# Mutating an antibody Fv against a DUF5675 domain-containing protein

The target is a DUF5675 domain-containing protein from Gammaproteobacteria.

Target sequence: MFMSSKTFTLRRRYFEHGTFGELVDNSGNRLAVTVECPWLNNQPGKSCIPEGTYTLAPHNSPSKGICLAISGPSLGVTVNGPSLRTHCLIHVANKASELEGCIAPGERFGVVSNEWAVLNSRNTLDKVLAAVGLEATLVVRGQ

Starting Fv, numbered sequentially along each chain: VH: QVQLVQSGAEVKKPGASVKVSCKAFGYTFTNHVIHWVRQAPGQGLEWVGWIITIGGITNYAQKFQGRVTMTRDTSISTAYMELSRLRSDDTAVYYCARKDRYGGDFIIWGQGTMVTVSS VL: DIQMTQSPSSVSASVGDRVTIACRASESISSELNWYQQRPGKAPQLLIYAASLLASGVPSRFSGSGSGTDFTLTINSLQPEDFATYYCQQIKKYPLTFGGGTKLEIK

In silico complex, binder last:
Amino acid sequence: MFMSSKTFTLRRRYFEHGTFGELVDNSGNRLAVTVECPWLNNQPGKSCIPEGTYTLAPHNSPSKGICLAISGPSLGVTVNGPSLRTHCLIHVANKASELEGCIAPGERFGVVSNEWAVLNSRNTLDKVLAAVGLEATLVVRGQ
Amino acid sequence: QVQLVQSGAEVKKPGASVKVSCKAFGYTFTNHVIHWVRQAPGQGLEWVGWIITIGGITNYAQKFQGRVTMTRDTSISTAYMELSRLRSDDTAVYYCARKDRYGGDFIIWGQGTMVTVSS
Amino acid sequence: DIQMTQSPSSVSASVGDRVTIACRASESISSELNWYQQRPGKAPQLLIYAASLLASGVPSRFSGSGSGTDFTLTINSLQPEDFATYYCQQIKKYPLTFGGGTKLEIK
Repeated sequence: MFMSSKTFTLRRRYFEHGTFGELVDNSGNRLAVTVECPWLNNQPGKSCIPEGTYTLAPHNSPSKGICLAISGPSLGVTVNGPSLRTHCLIHVANKASELEGCIAPGERFGVVSNEWAVLNSRNTLDKVLAAVGLEATLVVRGQ
Repeated sequence: QVQLVQSGAEVKKPGASVKVSCKAFGYTFTNHVIHWVRQAPGQGLEWVGWIITIGGITNYAQKFQGRVTMTRDTSISTAYMELSRLRSDDTAVYYCARKDRYGGDFIIWGQGTMVTVSS
Repeated sequence: DIQMTQSPSSVSASVGDRVTIACRASESISSELNWYQQRPGKAPQLLIYAASLLASGVPSRFSGSGSGTDFTLTINSLQPEDFATYYCQQIKKYPLTFGGGTKLEIK
């Protein structure tokens, strides 16, 4: 019996108005498209998180509900701190303006309230949660 | 349309247990989180904990650890809160409240269940 | 635990008055604060979320403001149905905690 080690890769591109990407599994299948804040020098509440390798685990945020928590202590990202970045999550949202450094998944890209967005985020997060299970590795890198 | 209906009032003696039910109507039960909040007579609100209905995962306020158990039966869309080793300061109205699983700020509350603990 | 301090504990006011209720957190909760209204004998009902946003169906005479540690709920032009108890709640971290409440009574 083999223990399954799950790895997902977020391949993102950086734009002034947001960071847009794809979440793929270890077989190369796309699970979601994504939106994040622009890169703003890792500024808390404003920037997407640094590139690198993280752990994903299920979480129930008081404000965001059921989500995935992102942890990479060597990258200064932990769930509750102490670290520069805290409460960095994959959660339901559509647009970069709704995010304070978190990642929103969707089925496809679109426009919401005159802003580039991801669509069908709720159903897509259901799919991503099922794929992650109890824990997974997340590799975040530029495209 | 969407509502939570709780079981009726209970009178208990110190040392006993109580189990309050909270039945959901008008939505997919497994898509949400049920919170429990209590309010002693003439007092404020106190959070007890939550249960994620799909997996049964719970989180309790430290004050209640070891005395509270939250469960659910998805086949009848019902959440339960059981509080054991009751004492007089557990006398309160116990509310269940629903929060969307993805953090929407729309909260549906049950009507409350009065639990009276007296000798 | 994040302690939430509400003031005043009670206030008497007349229909048409403007009422302001304060809520202070023991540490920063950014804007992760809700306000609830509880009428006598009823369950609490959400009024304000994210410190300043009106819940669905809440009249525009209610407003919320603040960020960090200091928050206010304002009721403009008080109506008879507004006589109730009001609670703030932080949703920044567990355990979720409430203010002690402010009872709004008719003068």

Every structure and every effect on binding described here is a computed prediction, and none has been measured.

## 1. Light-chain position 94

The first mutation is Y to E at light-chain position 94, where the tyrosine rests against target P62. Predicted binding deteriorates sharply versus the parent, which is the best design so far and here the starting Fv.

The variant has no reliable placement on the target. An aromatic ring is a good partner for proline, and a charged glutamate probably cannot supply the same flat surface. The parent is kept.

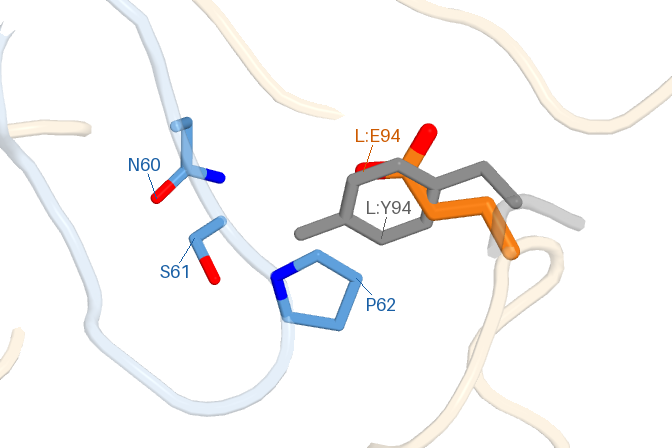
Y to E at light-chain position 94, with the old side chain in gray, the new one in orange, and target N60, S61 and P62 in blue. The close-ups each come from a single predicted structure, whose polar contacts are dashed; the text counts only contacts that most of the models share.

## 2. Heavy-chain positions 99 and 103, light-chain position 92

This variant combines K to N at heavy-chain position 99, G to E at heavy-chain position 103, and K to V at light-chain position 92. Heavy-chain K99 and G103 hydrogen-bond to the backbones of target P62 and K64, respectively, while light-chain K92 grazes target P62. With these mutations installed, the Fv is expected to be a far inferior binder.

Its position becomes uncertain, and the mutations are dropped. A side chain at 103 may crowd the close approach of two backbones, but that effect is not isolated.

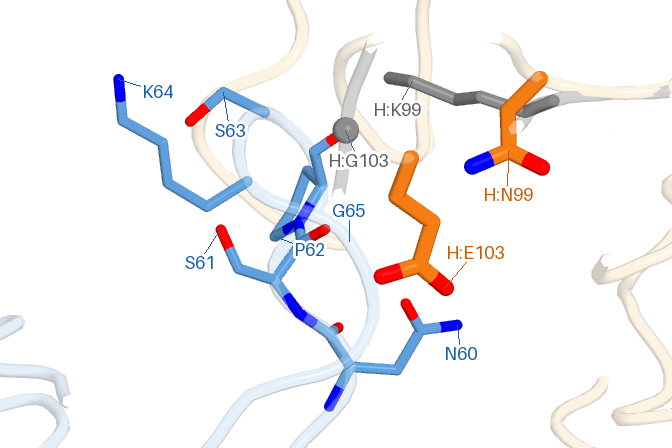
Heavy-chain G to E at position 103 and K to N at position 99, overlaid on the parent's pose beside target N60 through G65.

## 3. Heavy-chain position 100

The mutation is D to E at heavy-chain position 100, whose aspartate forms a salt bridge with target R122. It is predicted to leave the Fv much less able to bind.

No dependable complex emerges. Glutamate keeps the charge and adds only a methylene, so the reach of the carboxylate or the shape of CDR-H3 may matter here. The aspartate stays.

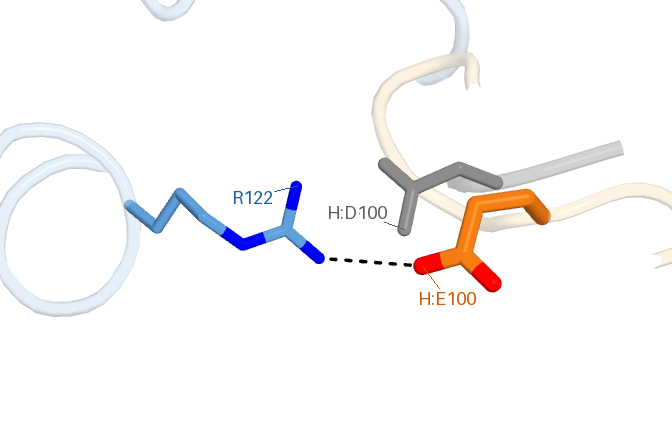
D to E at heavy-chain position 100, with target R122.

## 4. Light-chain positions 91, 94 and 96

The light chain receives I to F at position 91, Y to M at position 94, and L to M at position 96. Its I91 lies against target S63, and its Y94 and L96 against target P62. The modelled hold on the target loosens greatly.

The new contacts cannot be read with confidence. All the replacements are nonpolar, which suggests that this target loop needs a particular shape as well as a hydrophobic surface. None is retained.

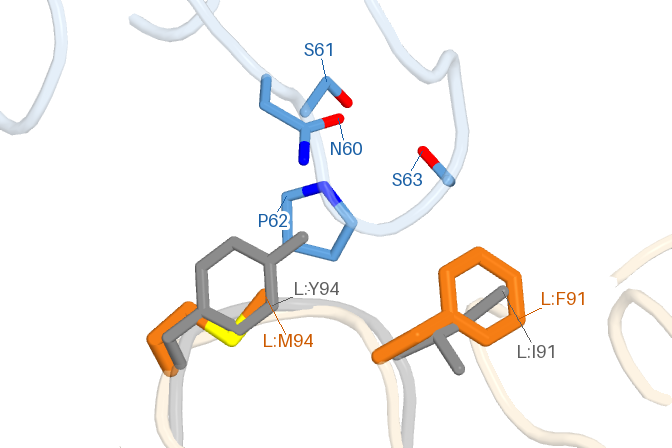
Light-chain Y to M at position 94 and I to F at position 91, overlaid on the parent's pose beside target N60 through S63.

## 5. Heavy-chain positions 100 and 101, light-chain position 91

Here heavy-chain D to F at position 100 and R to E at position 101 join light-chain I to F at position 91. The old aspartate pairs with target R122, and the isoleucine touches target S63. The arginine forms a salt bridge with target D126 and meets target I66 through packing and a backbone hydrogen bond. For predicted binding, the result is a large loss relative to the parent.

The Fv finds no convincing placement, and the parent stands. Removing the charge pairs and putting an acid near target D126 are plausible causes.

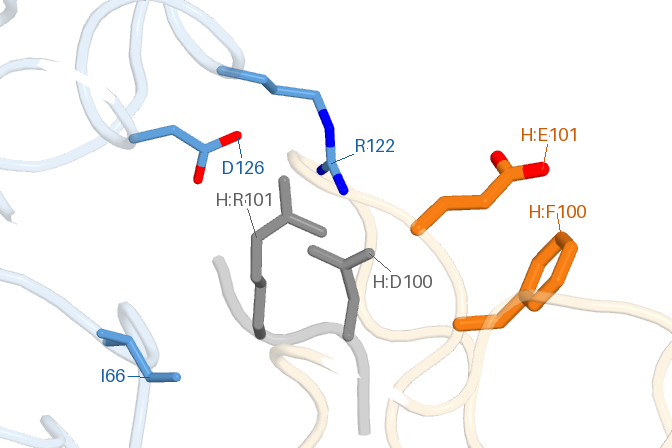
Heavy-chain R to E at position 101 and D to F at position 100, overlaid on the parent's pose with target I66, R122 and D126.

## 6. Heavy-chain positions 100 and 102, light-chain position 91

The mutations are heavy-chain D to L at position 100 and Y to E at position 102, plus light-chain I to L at position 91. The aspartate and isoleucine contact target R122 and S63, respectively. The tyrosine nestles among target I66, V92, R122, L125, D126 and L129, hydrogen-bonding to D126. Computed binding deteriorates severely versus the parent.

The resulting geometry is unreliable. Glutamate seems poorly suited to a partly hydrophobic patch that already holds an acid, though the other mutations may contribute. All are discarded.

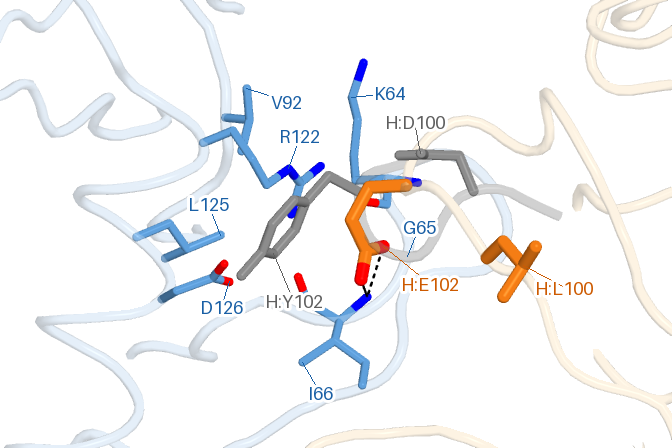
Heavy-chain Y to E at position 102 and D to L at position 100, with target residues including I66, V92, R122, L125 and D126.

## 7. Light-chain position 94

The mutation is Y to W at light-chain position 94, replacing the ring that lies on target P62. With tryptophan installed, the Fv is predicted to be a superior binder.

Light-chain W94 covers target N60, S61 and P62 and hydrogen-bonds to the backbone of N60. The indole likely helps by keeping an aromatic face on the proline while adding surface and an NH donor, none of which glutamate offers. This variant becomes the parent.

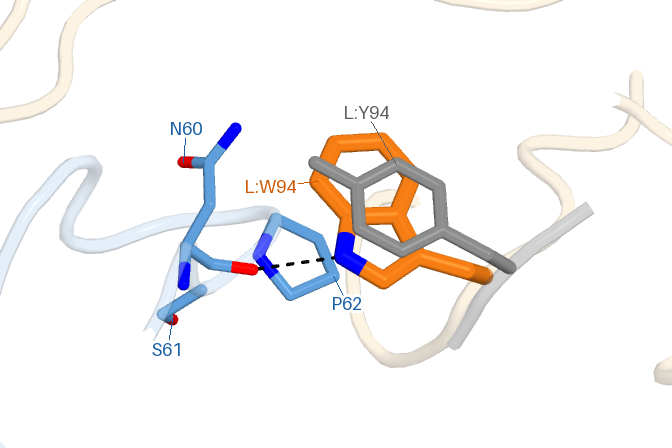
Y to W at light-chain position 94, with target N60, S61 and P62.

## 8. Heavy-chain position 33

The mutation is V to T at heavy-chain position 33, where valine lightly brushes target N60 and I66. The change is expected to leave the Fv less able to bind.

Threonine keeps only the faint contact with target N60. Elsewhere, heavy-chain G104 and light-chain I91 gain backbone hydrogen bonds to target S63, while heavy-chain Y102 loses its packing against target L129. Exchanging a methyl for a hydroxyl near target I66 may be unfavorable, but these mixed changes give no clear explanation. Valine is kept.

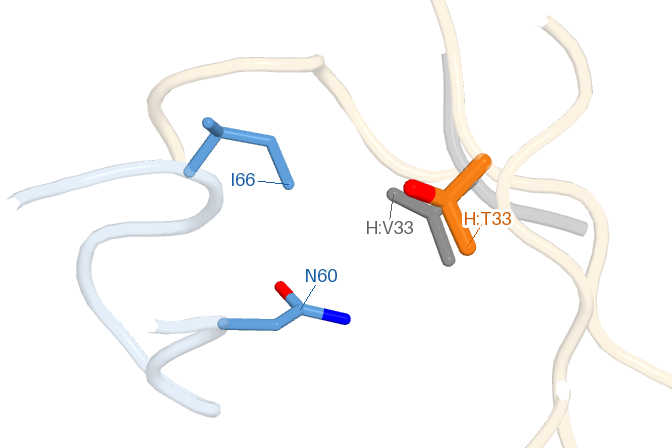
V to T at heavy-chain position 33, with target N60 and I66.

## 9. Heavy-chain positions 33, 100 and 104

The heavy chain takes V to A at position 33, D to W at position 100, and G to D at position 104. The valine skims target N60 and I66, the aspartate pairs with target R122, and the glycine just reaches target S63. The predicted hold on the target becomes far looser.

No trustworthy arrangement is found. Added bulk and a relocated charge could distort CDR-H3, although the causes cannot be separated. The parent is unchanged.

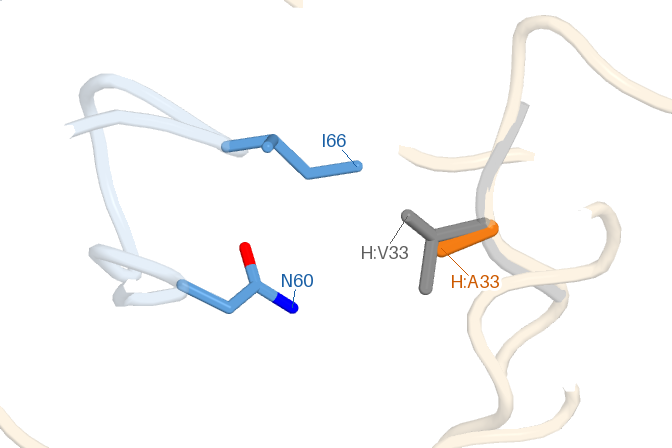
V to A at heavy-chain position 33, overlaid on the parent's pose with target N60 and I66.

## 10. Heavy-chain positions 99 and 102, light-chain position 91

This variant carries heavy-chain K to Q at position 99 and Y to G at position 102, with light-chain I to V at position 91. The lysine bonds to the backbone of target P62, the tyrosine fills the patch around target I66 and D126, and the isoleucine meets target S63. In computed binding, the result is a gain over the parent.

The Fv shifts on the target. Heavy-chain Q99 hydrogen-bonds to target N60, while heavy-chain G102 and light-chain V91 make only glancing contacts. Heavy-chain N31 now packs against and hydrogen-bonds to target D126, and heavy-chain V33 settles onto target N60.

In exchange, heavy-chain D100 loses its salt bridge to target R122, heavy-chain R101 its backbone bond to target I66, and light-chain E32 its hydrogen bond to target S63. Smaller side chains may permit a better overall fit, but no single mutation can take the credit. All three are carried forward with light-chain W94.

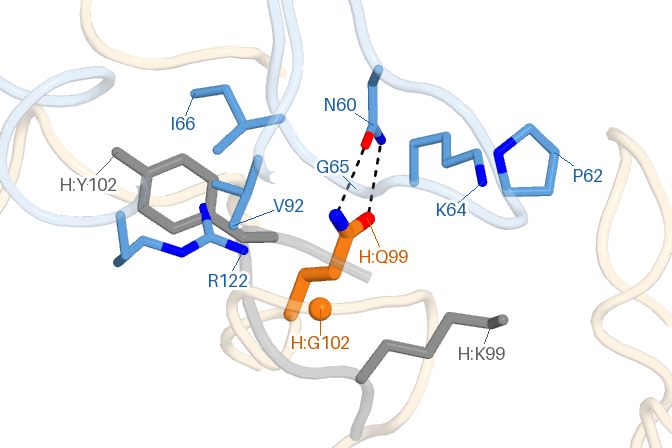
Heavy-chain Y to G at position 102 and K to Q at position 99, with target residues including N60, P62, I66, V92 and R122.

## 11. Heavy-chain position 33

V to T at heavy-chain position 33 is now made in the new parent, whose valine sits snugly against target N60 and I66. Predicted binding deteriorates steeply.

Threonine still meets target N60 but loses I66. Heavy-chain N31 also lets go of target D126, although heavy-chain G104 gains a backbone bond to target P62. The penalty exceeds that in variant 8, plausibly because a polar hydroxyl costs more at a closely packed position. Valine stays.

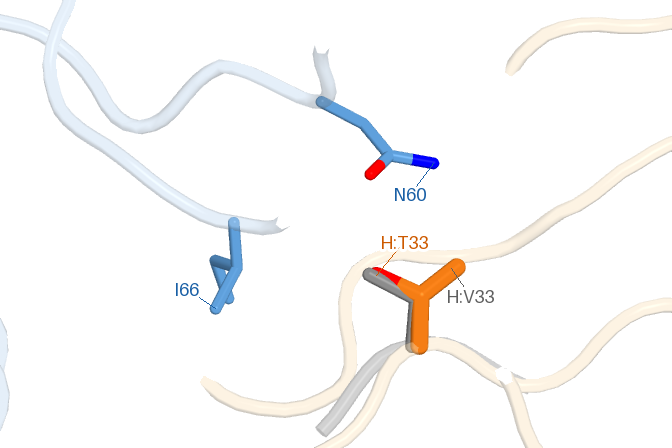
V to T at heavy-chain position 33, beside target N60 and I66.

## 12. Heavy-chain position 55

The mutation is G to T at heavy-chain position 55, where glycine has marginal contact with target L134. With threonine installed, the Fv is modelled as an inferior binder.

The new side chain packs against target P58 and L134. However, heavy-chain I52 loses its packing with target P58 and H59, and heavy-chain I54 with P58. Threonine appears to gain its contacts by displacing more useful neighbors, and it is not kept.

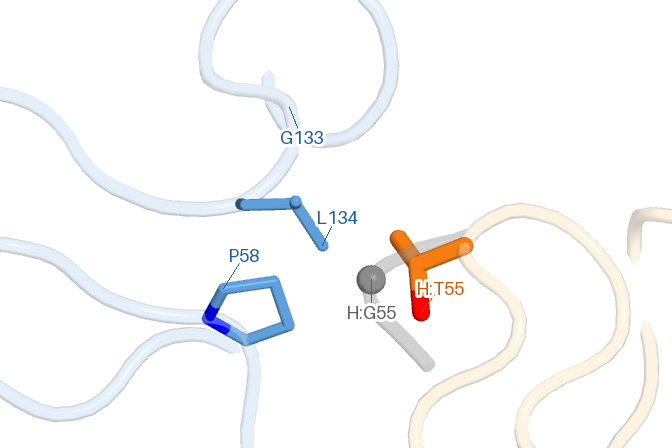
G to T at heavy-chain position 55, with target P58, G133 and L134.

## 13. Light-chain position 93

The mutation is K to E at light-chain position 93, where lysine only grazes target P62. The predicted hold on the target is essentially unchanged.

Glutamate makes the same slight contact. Tolerance of a charge reversal suggests that this side chain mostly faces solvent. The parent keeps its lysine.

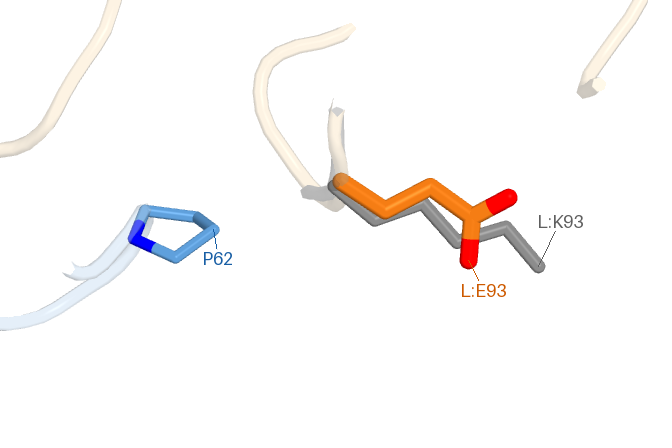
K to E at light-chain position 93, with target P62.

## 14. Heavy-chain positions 32, 33 and 54

The heavy chain receives H to Y at position 32, V to T at position 33, and I to L at position 54. The histidine brushes target I66, the valine rests on target N60 and I66, and the isoleucine fits against target P58, L129 and A130. For expected binding, the result is a large loss relative to the parent.

The complex is too uncertain to interpret. Threonine at 33 could account for the loss alone, as variant 11 suggests, so little can be concluded about the other mutations. None is adopted.

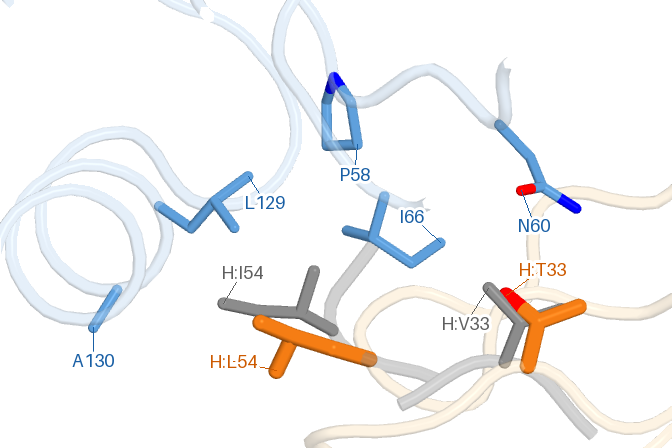
Heavy-chain V to T at position 33 and I to L at position 54, with target P58, N60, I66, L129 and A130.

## The final design and what the target favors

Variant 10 is the best overall, carrying heavy-chain Q99 and G102 and light-chain V91 and W94. It is predicted to bind far better than the starting Fv, with moderate confidence in the modelled interface.

Final sequence: VH: QVQLVQSGAEVKKPGASVKVSCKAFGYTFTNHVIHWVRQAPGQGLEWVGWIITIGGITNYAQKFQGRVTMTRDTSISTAYMELSRLRSDDTAVYYCARQDRGGGDFIIWGQGTMVTVSS VL: DIQMTQSPSSVSASVGDRVTIACRASESISSELNWYQQRPGKAPQLLIYAASLLASGVPSRFSGSGSGTDFTLTINSLQPEDFATYYCQQVKKWPLTFGGGTKLEIK

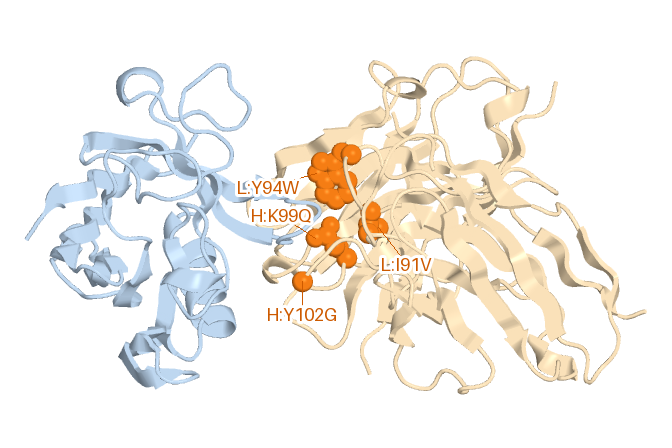
The final complex, with the target in pale blue, the binder in pale orange, and side chains that differ from the start as orange spheres.

The predictions favor a binder that encloses target N60 through P62. Light-chain position 94 does best with tryptophan, a broad aromatic that can donate a hydrogen bond. Heavy-chain W50 and nonpolar V33 pack against target N60, and the amide of heavy-chain Q99 bonds to it. Heavy-chain I52, I54 and I57 give target P58 a hydrophobic cover, while polar N31 and basic R101 of the heavy chain engage target D126. Smaller residues at heavy-chain position 102 and light-chain position 91 are supported only as a set with heavy-chain Q99.

The predictions disfavor an acid at light-chain position 94, a hydroxyl at heavy-chain position 33, and added bulk at heavy-chain position 55. Heavy-chain position 100 is safest as aspartate: every variant replacing it fares much worse, although all precede the shift that removes its salt bridge.